Reading a minibinder's interface with bacterial acylphosphatase

The surface this binder covers on bacterial acylphosphatase consists of a glycine-rich loop, an arginine-bearing helix, a neighbouring loop with a tyrosine, and the C-terminal tail. The 92-residue minibinder lays its beta strands across that patch. All structures and binding effects here are model predictions, so experiments could show something different.

Target sequence: MSAERLRRVHGVVHGFVQGVGFRAYARRQAATCGVSGWVRNRADGAVEFCAEGSVTAVEEYLTAMRRGPGYSEVEQVAVLKDEFIELPSGNGFEIRF

Starting binder: MKKIIKKGNKELIVEYKIDEDEKILEVEVEQREPGKEPKYLSIYINGNEVSAALFSGDKYLYKRYKLKEIPYEEALDKYIEEFVKLLDKLDQ

Here is the predicted structure of the unmutated complex.
């Protein structure tokens, strides 16, 4: 079994996504999927995130971002950057304000 | 801003932002307890509306209220106390 490549995604979640616990949901999903990165609320009402991990872990995380917590309504996950990386840029997952 | 609150065997890690000019309060709480998975509380105030999202394992609870006339710092402590009690009820 070969090691998976590392992947980093920078994205924005649009919809009814603020004030529903999306950032806490994102942090929980990051722990479950095994990704590191961050999440923040944007002034325009969207949720912005960065997720980094194995290709599989990042794909699972993107699936979770498209779903959102139960009272959210995710209309779009816009991927601004999606790249393979050779070295991790950090560890852990933070909520940025 | 960040603070840590210890109550018995529980530890609450509280991260928050207060913007009184925009009438925004954002609070994220992680409640840690030995031998249990963490519980999470998000409180969001925007204008005159308060919303809270609570997570415990697979359970998710969402509440909305109208903001009462209290200072945002006083609102922070009061809403944390109220919603931590709800986190305990989610275990029932």
């Amino acid at each position: 079994m070969s090691a998976e490549r590392l992947r980093r995604v920078h994205g924005v979640v649009h919809g009814f996504v603020q004030g529903v616990g999306f950032r806490a949901y994102a942090r929980r999903q990051a722990a479950t999927c095994g990704v590191s990165g961050w999440v923040r609320n944007r002034a325009d009402g969207a949720v912005e995130f960065c997720a980094e991990g194995s290709v599989t872990a990042v794909e699972e995380y993107l699936t979770a971002m498209r779903r959102g917590p139960g009272y959210s309504e995710v209309e779009q996950v816009a991927v601004l950057k999606d790249e393979f990386i050779e070295l991790p840029s950090g560890n852990g997952f933070e909520i940025r304000f | 801003m960040k603070k840590i609150i210890k109550k018995g065997n529980k530890e609450l890690i509280v991260e928050y932002k207060i913007d009184e000019d925009e009438k925004i309060l954002e609070v994220e709480v992680e409640q840690r307890e030995p031998g249990k998975e963490p519980k999470y509380l998000s409180i969001y105030i925007n204008g005159n509306e308060v919303s809270a999202a609570l997570f415990s394992g697979d359970k998710y609870l969402y509440k909305r209220y109208k903001l009462k006339e209290i200072p945002y710092e006083e609102a922070l402590d009061k809403y944390i106390e109220e919603f931590v009690k709800l986190l305990d009820k989610l275990d029932q």

Each round makes substitutions in the baseline, meaning the best design so far. Residues belong to the binder unless marked as the target's.

Round 1. Y44D, Y60F and Y62F replace three tyrosines: Y44 rests against target G19, while Y60 and Y62 hydrogen-bond to the backbone of target V20 and G19, respectively. The mutant should bind about as well as the baseline, which stays. D44 gains a salt bridge to target R23, and both phenylalanines lose those hydrogen bonds but still touch target Y71. Gains and losses may cancel.

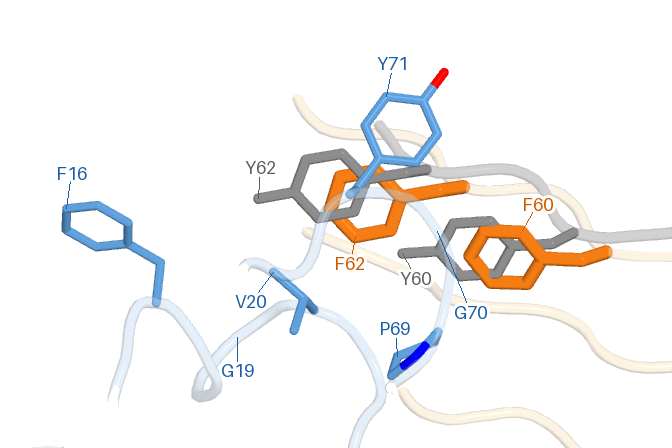
Y60F and Y62F near target G19, V20 and Y71, with old side chains gray, new ones orange and target residues blue. Here and below, any dashes link polar atoms that lie close in one sampled model; the text follows the consensus of the predictions, so the two can differ.

Round 2. E26I removes a salt bridge partner of target R23, G57L replaces a glycine whose backbone hydrogen-bonds to target R28, and Y62F trims the hydroxyl facing target G19. When these are introduced, predicted binding is greatly weakened. No reliable complex emerges. Since Y62F is tolerated in round 1, the other two are likelier causes.

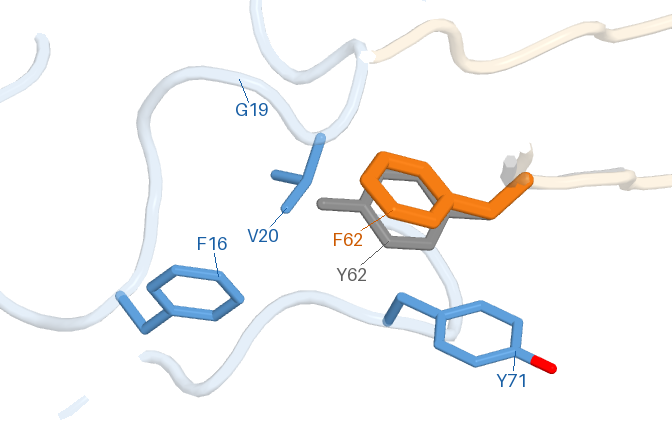
Y62F, laid onto the earlier design's pose, near target G19, V20 and Y71.

Round 3. S51T alters a serine hydrogen-bonded to the backbone of target G19, while I70M and V84S change loop and helix residues without lasting target contact. The variant behaves as an improved binder in the model and becomes the baseline. T51 keeps the bond, although Y62 loses its own to target G19. Threonine's preference for strands might help, but the contacts don't explain the gain.

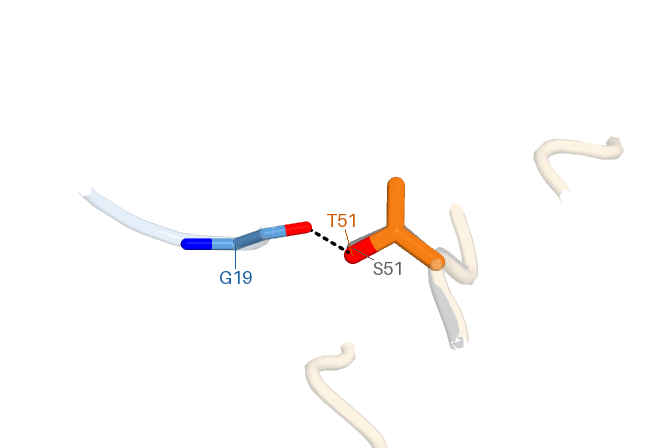
S51T beside target G19.

Round 4. Y44A removes the ring against target G19, and Y60Q replaces the tyrosine that bonds to target V20 and covers target P69, G70 and Y71. This mutant should bind far less avidly than the baseline. A44 has no stable contact, and Q60 makes only a hydrogen bond to the backbone of target G70. Y62 regains its bond to target G19, but the lost packing probably outweighs that.

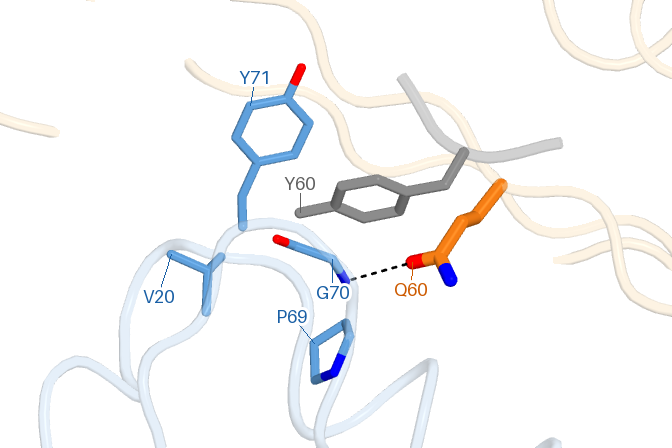
Y60Q with target V20, P69, G70 and Y71.

Round 5. K17Y, Y44F and G57P change residues that meet target F97, G19 and R28, respectively. With these in the baseline, computed binding falls sharply. F44 still touches target G19, but Y17 and P57 disengage, F55 leaves target R28, and both F55 and Y60 leave target P69. Proline's restricted backbone may distort the binder's loop, though its effect isn't isolated.

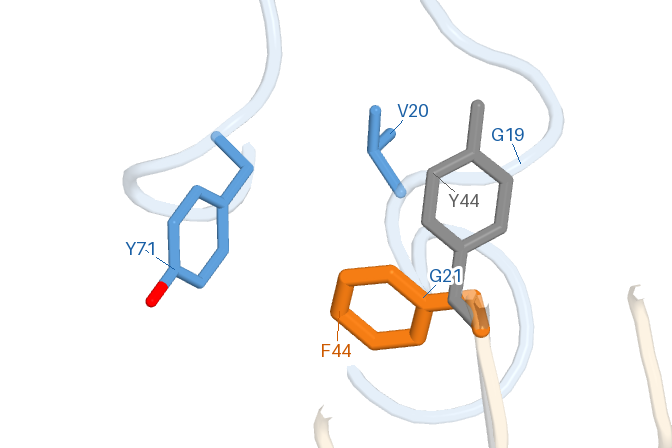
Y44F near target G19, V20 and G21, with the old binder laid onto the new pose.

Round 6. Y16F and A53S alter residues that only graze the target, at its F97 and its V20 and G21, while E26Q neutralizes a partner of target R23. The variant is modelled as a severely compromised binder. Q26 hydrogen-bonds to target R23 and N41, and S53 to the backbone of target V20 and G21. These bonds may not repay the lost salt bridge and the cost of stripping water from a hydroxyl.

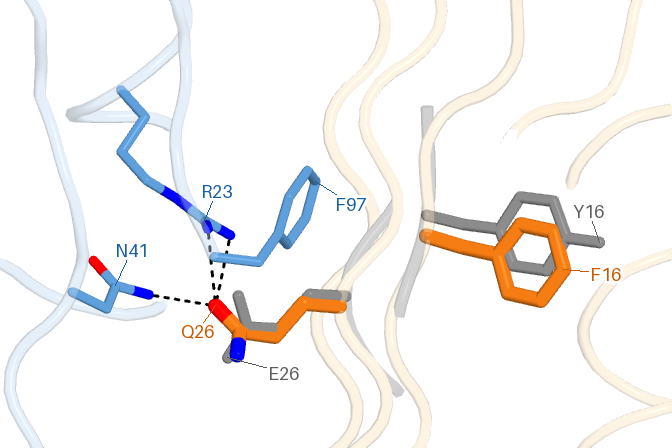
E26Q and Y16F with target R23, N41 and F97.

Round 7. F55M replaces a ring lying against target G21, A24, Y25, R28 and P69, and L67N changes a loop residue with no persistent contact. The mutant should bind more avidly, and it becomes the baseline. M55 retains only target G21 and Y25, while A53 now settles against target V20. A flexible side chain may let the sheet seat better, although L67N could also contribute.

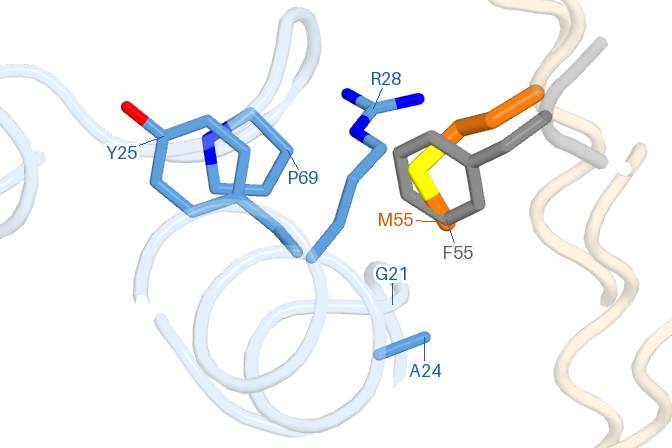
F55M among target G21, A24, Y25, R28 and P69.

Round 8. K17A and E26D shorten side chains touching target F97, the latter also paired with target R23, and A53I enlarges the one against target V20. When they enter the baseline, expected binding is much weaker. Those contacts survive and I53 also reaches target G21, but T51 loses its bond to target G19. Isoleucine's bulk plausibly pushes the strand off the target loop.

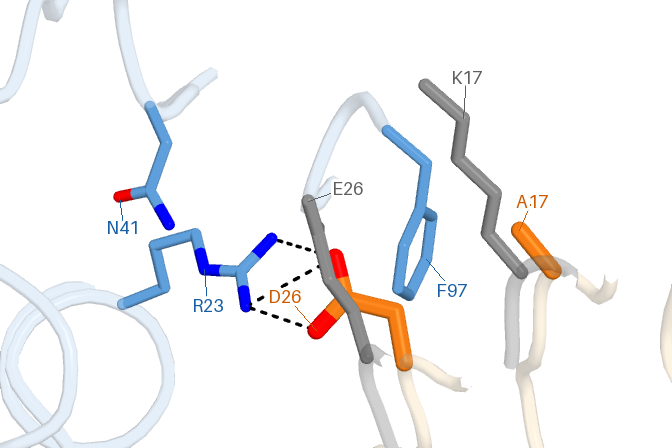
E26D and K17A with target R23, N41 and F97.

Round 9. E15Y replaces a glutamate that pairs with target R27 and touches target F97, which the tyrosine changed by Y16F just brushes. This variant behaves as a far poorer binder in the prediction. Y15 keeps the packing without the salt bridge, and A53 leaves target V20. E30 pairs with target R27 instead, apparently without making up the difference.

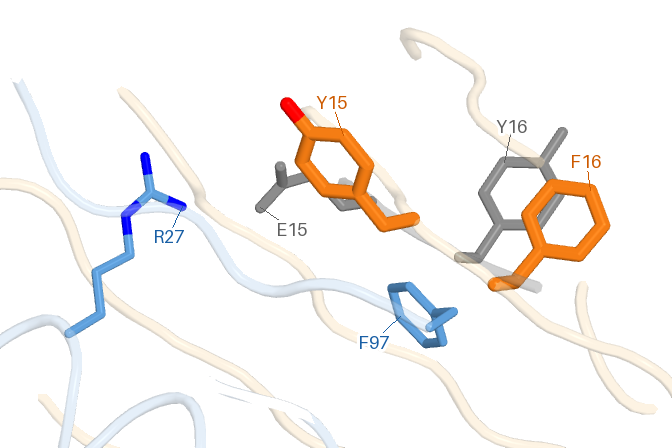
E15Y and Y16F beside target R27 and F97.

Round 10. Y40E changes a ring resting on target R28, E49I a residue without lasting target contact, and M55V the methionine against target G21 and Y25. The mutant should bind more avidly than the baseline, and all three substitutions carry forward. E40 keeps the packing and adds a salt bridge to target R28, which V55 only skims. Y44 gains a hydrogen bond to target Q18, while Y60 leaves target P69. The new charge pair is a plausible reason, but it isn't tested alone.

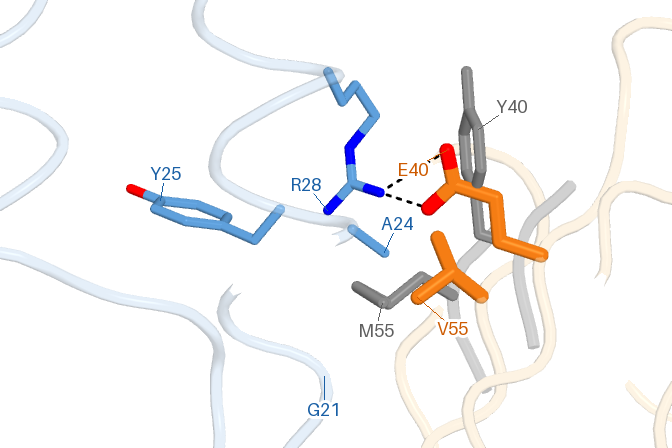
M55V and Y40E with target G21, A24, Y25 and R28.

Round 11. E15I removes the acid paired with target R27, A53G the methyl against target V20, and Y62L the ring against target V20 and Y71. When these are introduced, modelled binding is drastically weakened. The binder can't be placed with confidence, so losing a charge pair and packing together is only a likely explanation.

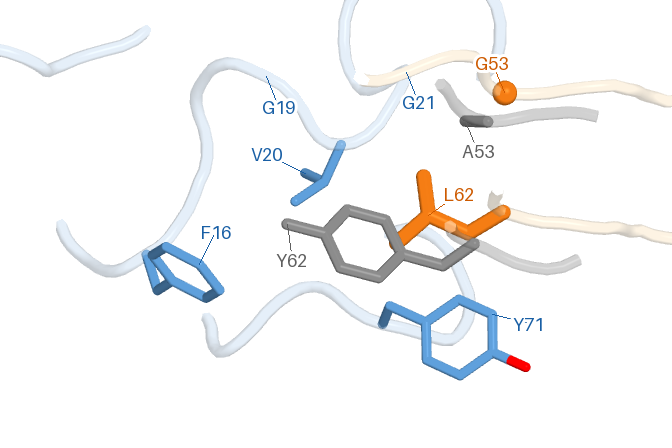
Y62L and A53G near target V20, G21 and Y71.

Round 12. E15D shortens the partner of target R27, Y16F alters a marginal contact with target F97, and E28Y replaces an acid that pairs with target R23 and touches target I95 and F97. The variant is predicted to be a badly compromised binder. It has no dependable pose. Perhaps aspartate falls short of one arginine while tyrosine gives up the other.

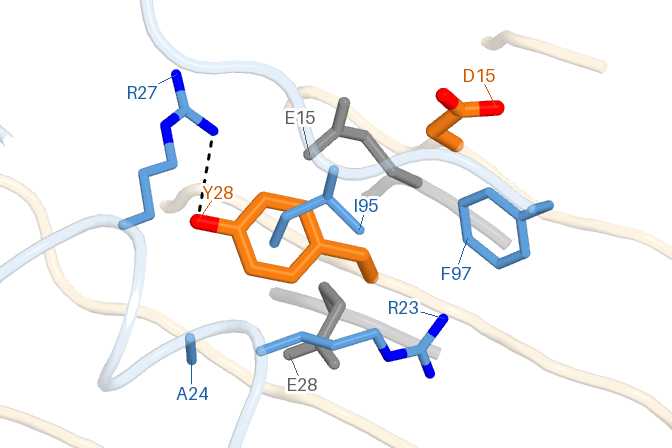
E28Y and E15D with target R23, R27, I95 and F97.

Round 13. Y44N, A53Q and Y62I all change residues on the target's glycine-rich loop, where Y44 meets target Q18 and G19, and A53 and Y62 meet target V20. The mutant should bind much less avidly than the baseline. Its placement is too uncertain to read contacts from. Glutamine may crowd the loop just as two supporting rings disappear.

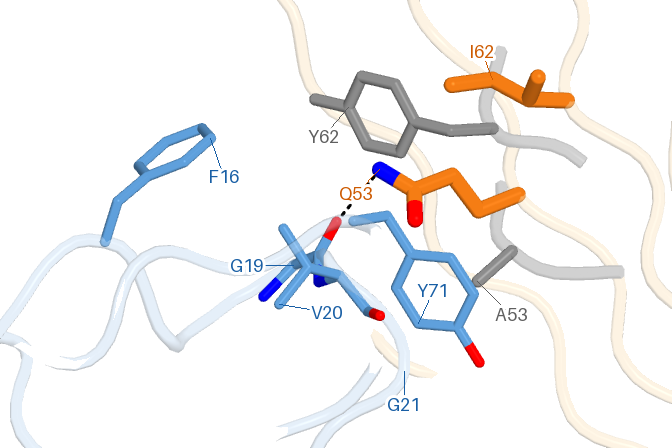
A53Q and Y62I near target G19, V20, G21 and Y71.

Round 14. K17Y replaces the lysine along target F97, and Y62I the tyrosine against target V20 and Y71. With both in the baseline, predicted binding drops steeply. The new residues keep those neighbours, but E40 loses its salt bridge, and Y44 and T51 lose their hydrogen bonds. That suggests altered side-chain shapes shift the whole interface.

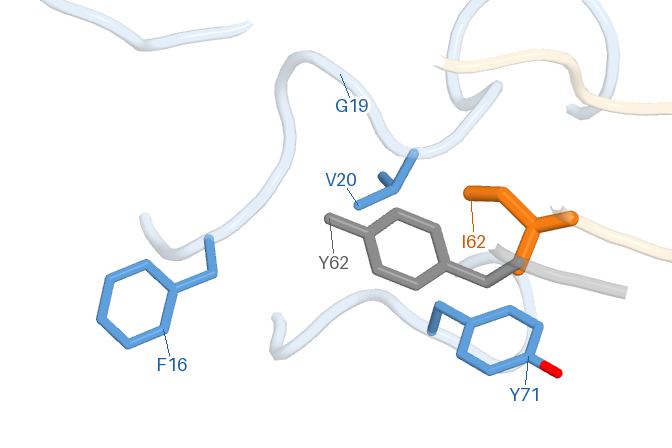
Y62I with target F16, G19, V20 and Y71.

Round 15. E15I removes the partner of target R27, Y16K replaces a ring grazing target F97, and Y60S one that bonds to target V20 and covers target G70 and Y71. In the model, the variant behaves as a greatly impaired binder. No trustworthy arrangement is found, possibly because anchors on both sides of the sheet are gone.

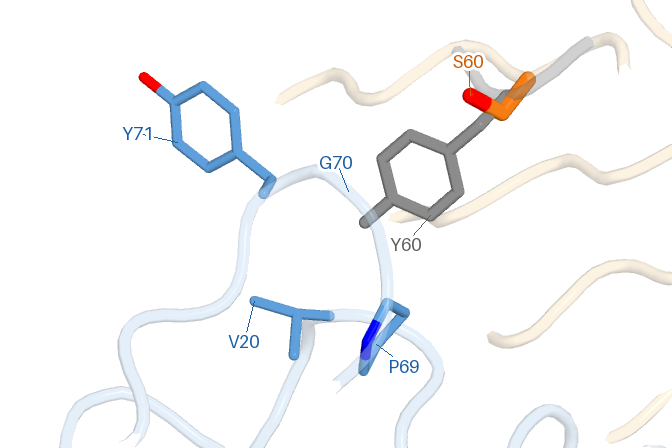
Y60S, laid onto the earlier design's pose, near target V20, G70 and Y71.

Round 16. E15Q neutralizes the glutamate paired with target R27, and K17R swaps the lysine against target F97 for another base. The mutant should bind far less avidly than the baseline. Both residues still touch target F97, but Q15 cannot form the salt bridge. E40 picks up target R27, while Y44, A53 and Y60 lose their links to target Q18, V20 and G70, respectively. The charge at position 15 may help keep the sheet aligned.

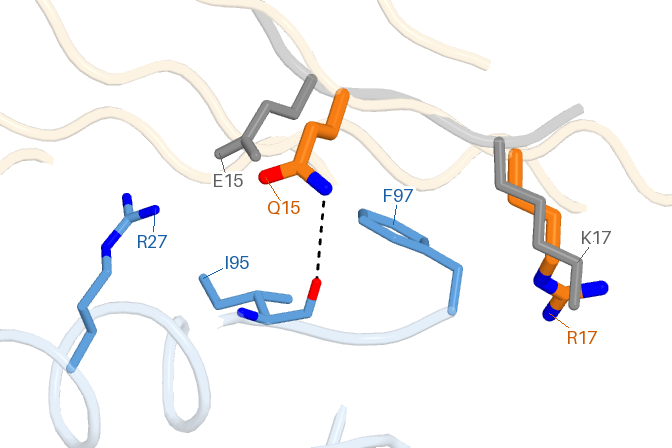
E15Q and K17R with target R27, I95 and F97.

The best design overall is the baseline from round 10, which carries Y40E, E49I, S51T, F55V (by way of methionine), L67N, I70M and V84S. It is predicted to bind far better than the start, with a confidently modelled interface.

Final binder: MKKIIKKGNKELIVEYKIDEDEKILEVEVEQREPGKEPKELSIYINGNIVTAALVSGDKYLYKRYKNKEMPYEEALDKYIEEFSKLLDKLDQ

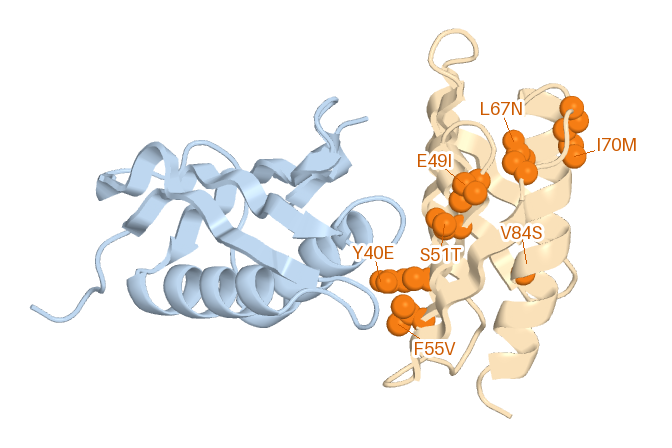
The final complex, with the target pale blue, the binder pale orange and side chains that differ from the start as orange spheres.

So what does this target want? Substitutions always come in groups here, so single-position preferences are inferences. Opposite the target's arginines, the predictions favor glutamates: E15 for target R27, E26 and E28 for target R23, and E40 for target R28. The first three also join K17 in packing around target F97.

Along the target loops, they favor a close fit: T51 bonding to the backbone of target G19, a small A53 against target V20, and aromatic rings at 60 and 62 against target Y71. Y44 serves target Q18 and G19, although aspartate there is tolerated alongside phenylalanines at 60 and 62. Position 55 doesn't need a large ring.

The predictions argue against neutralizing or shortening the glutamates at 15, 26 and 28, putting non-aromatic residues at 60 or 62, and replacing K17, A53 or G57. Every variant containing one of those changes is expected to bind far worse, even when it gains new contacts.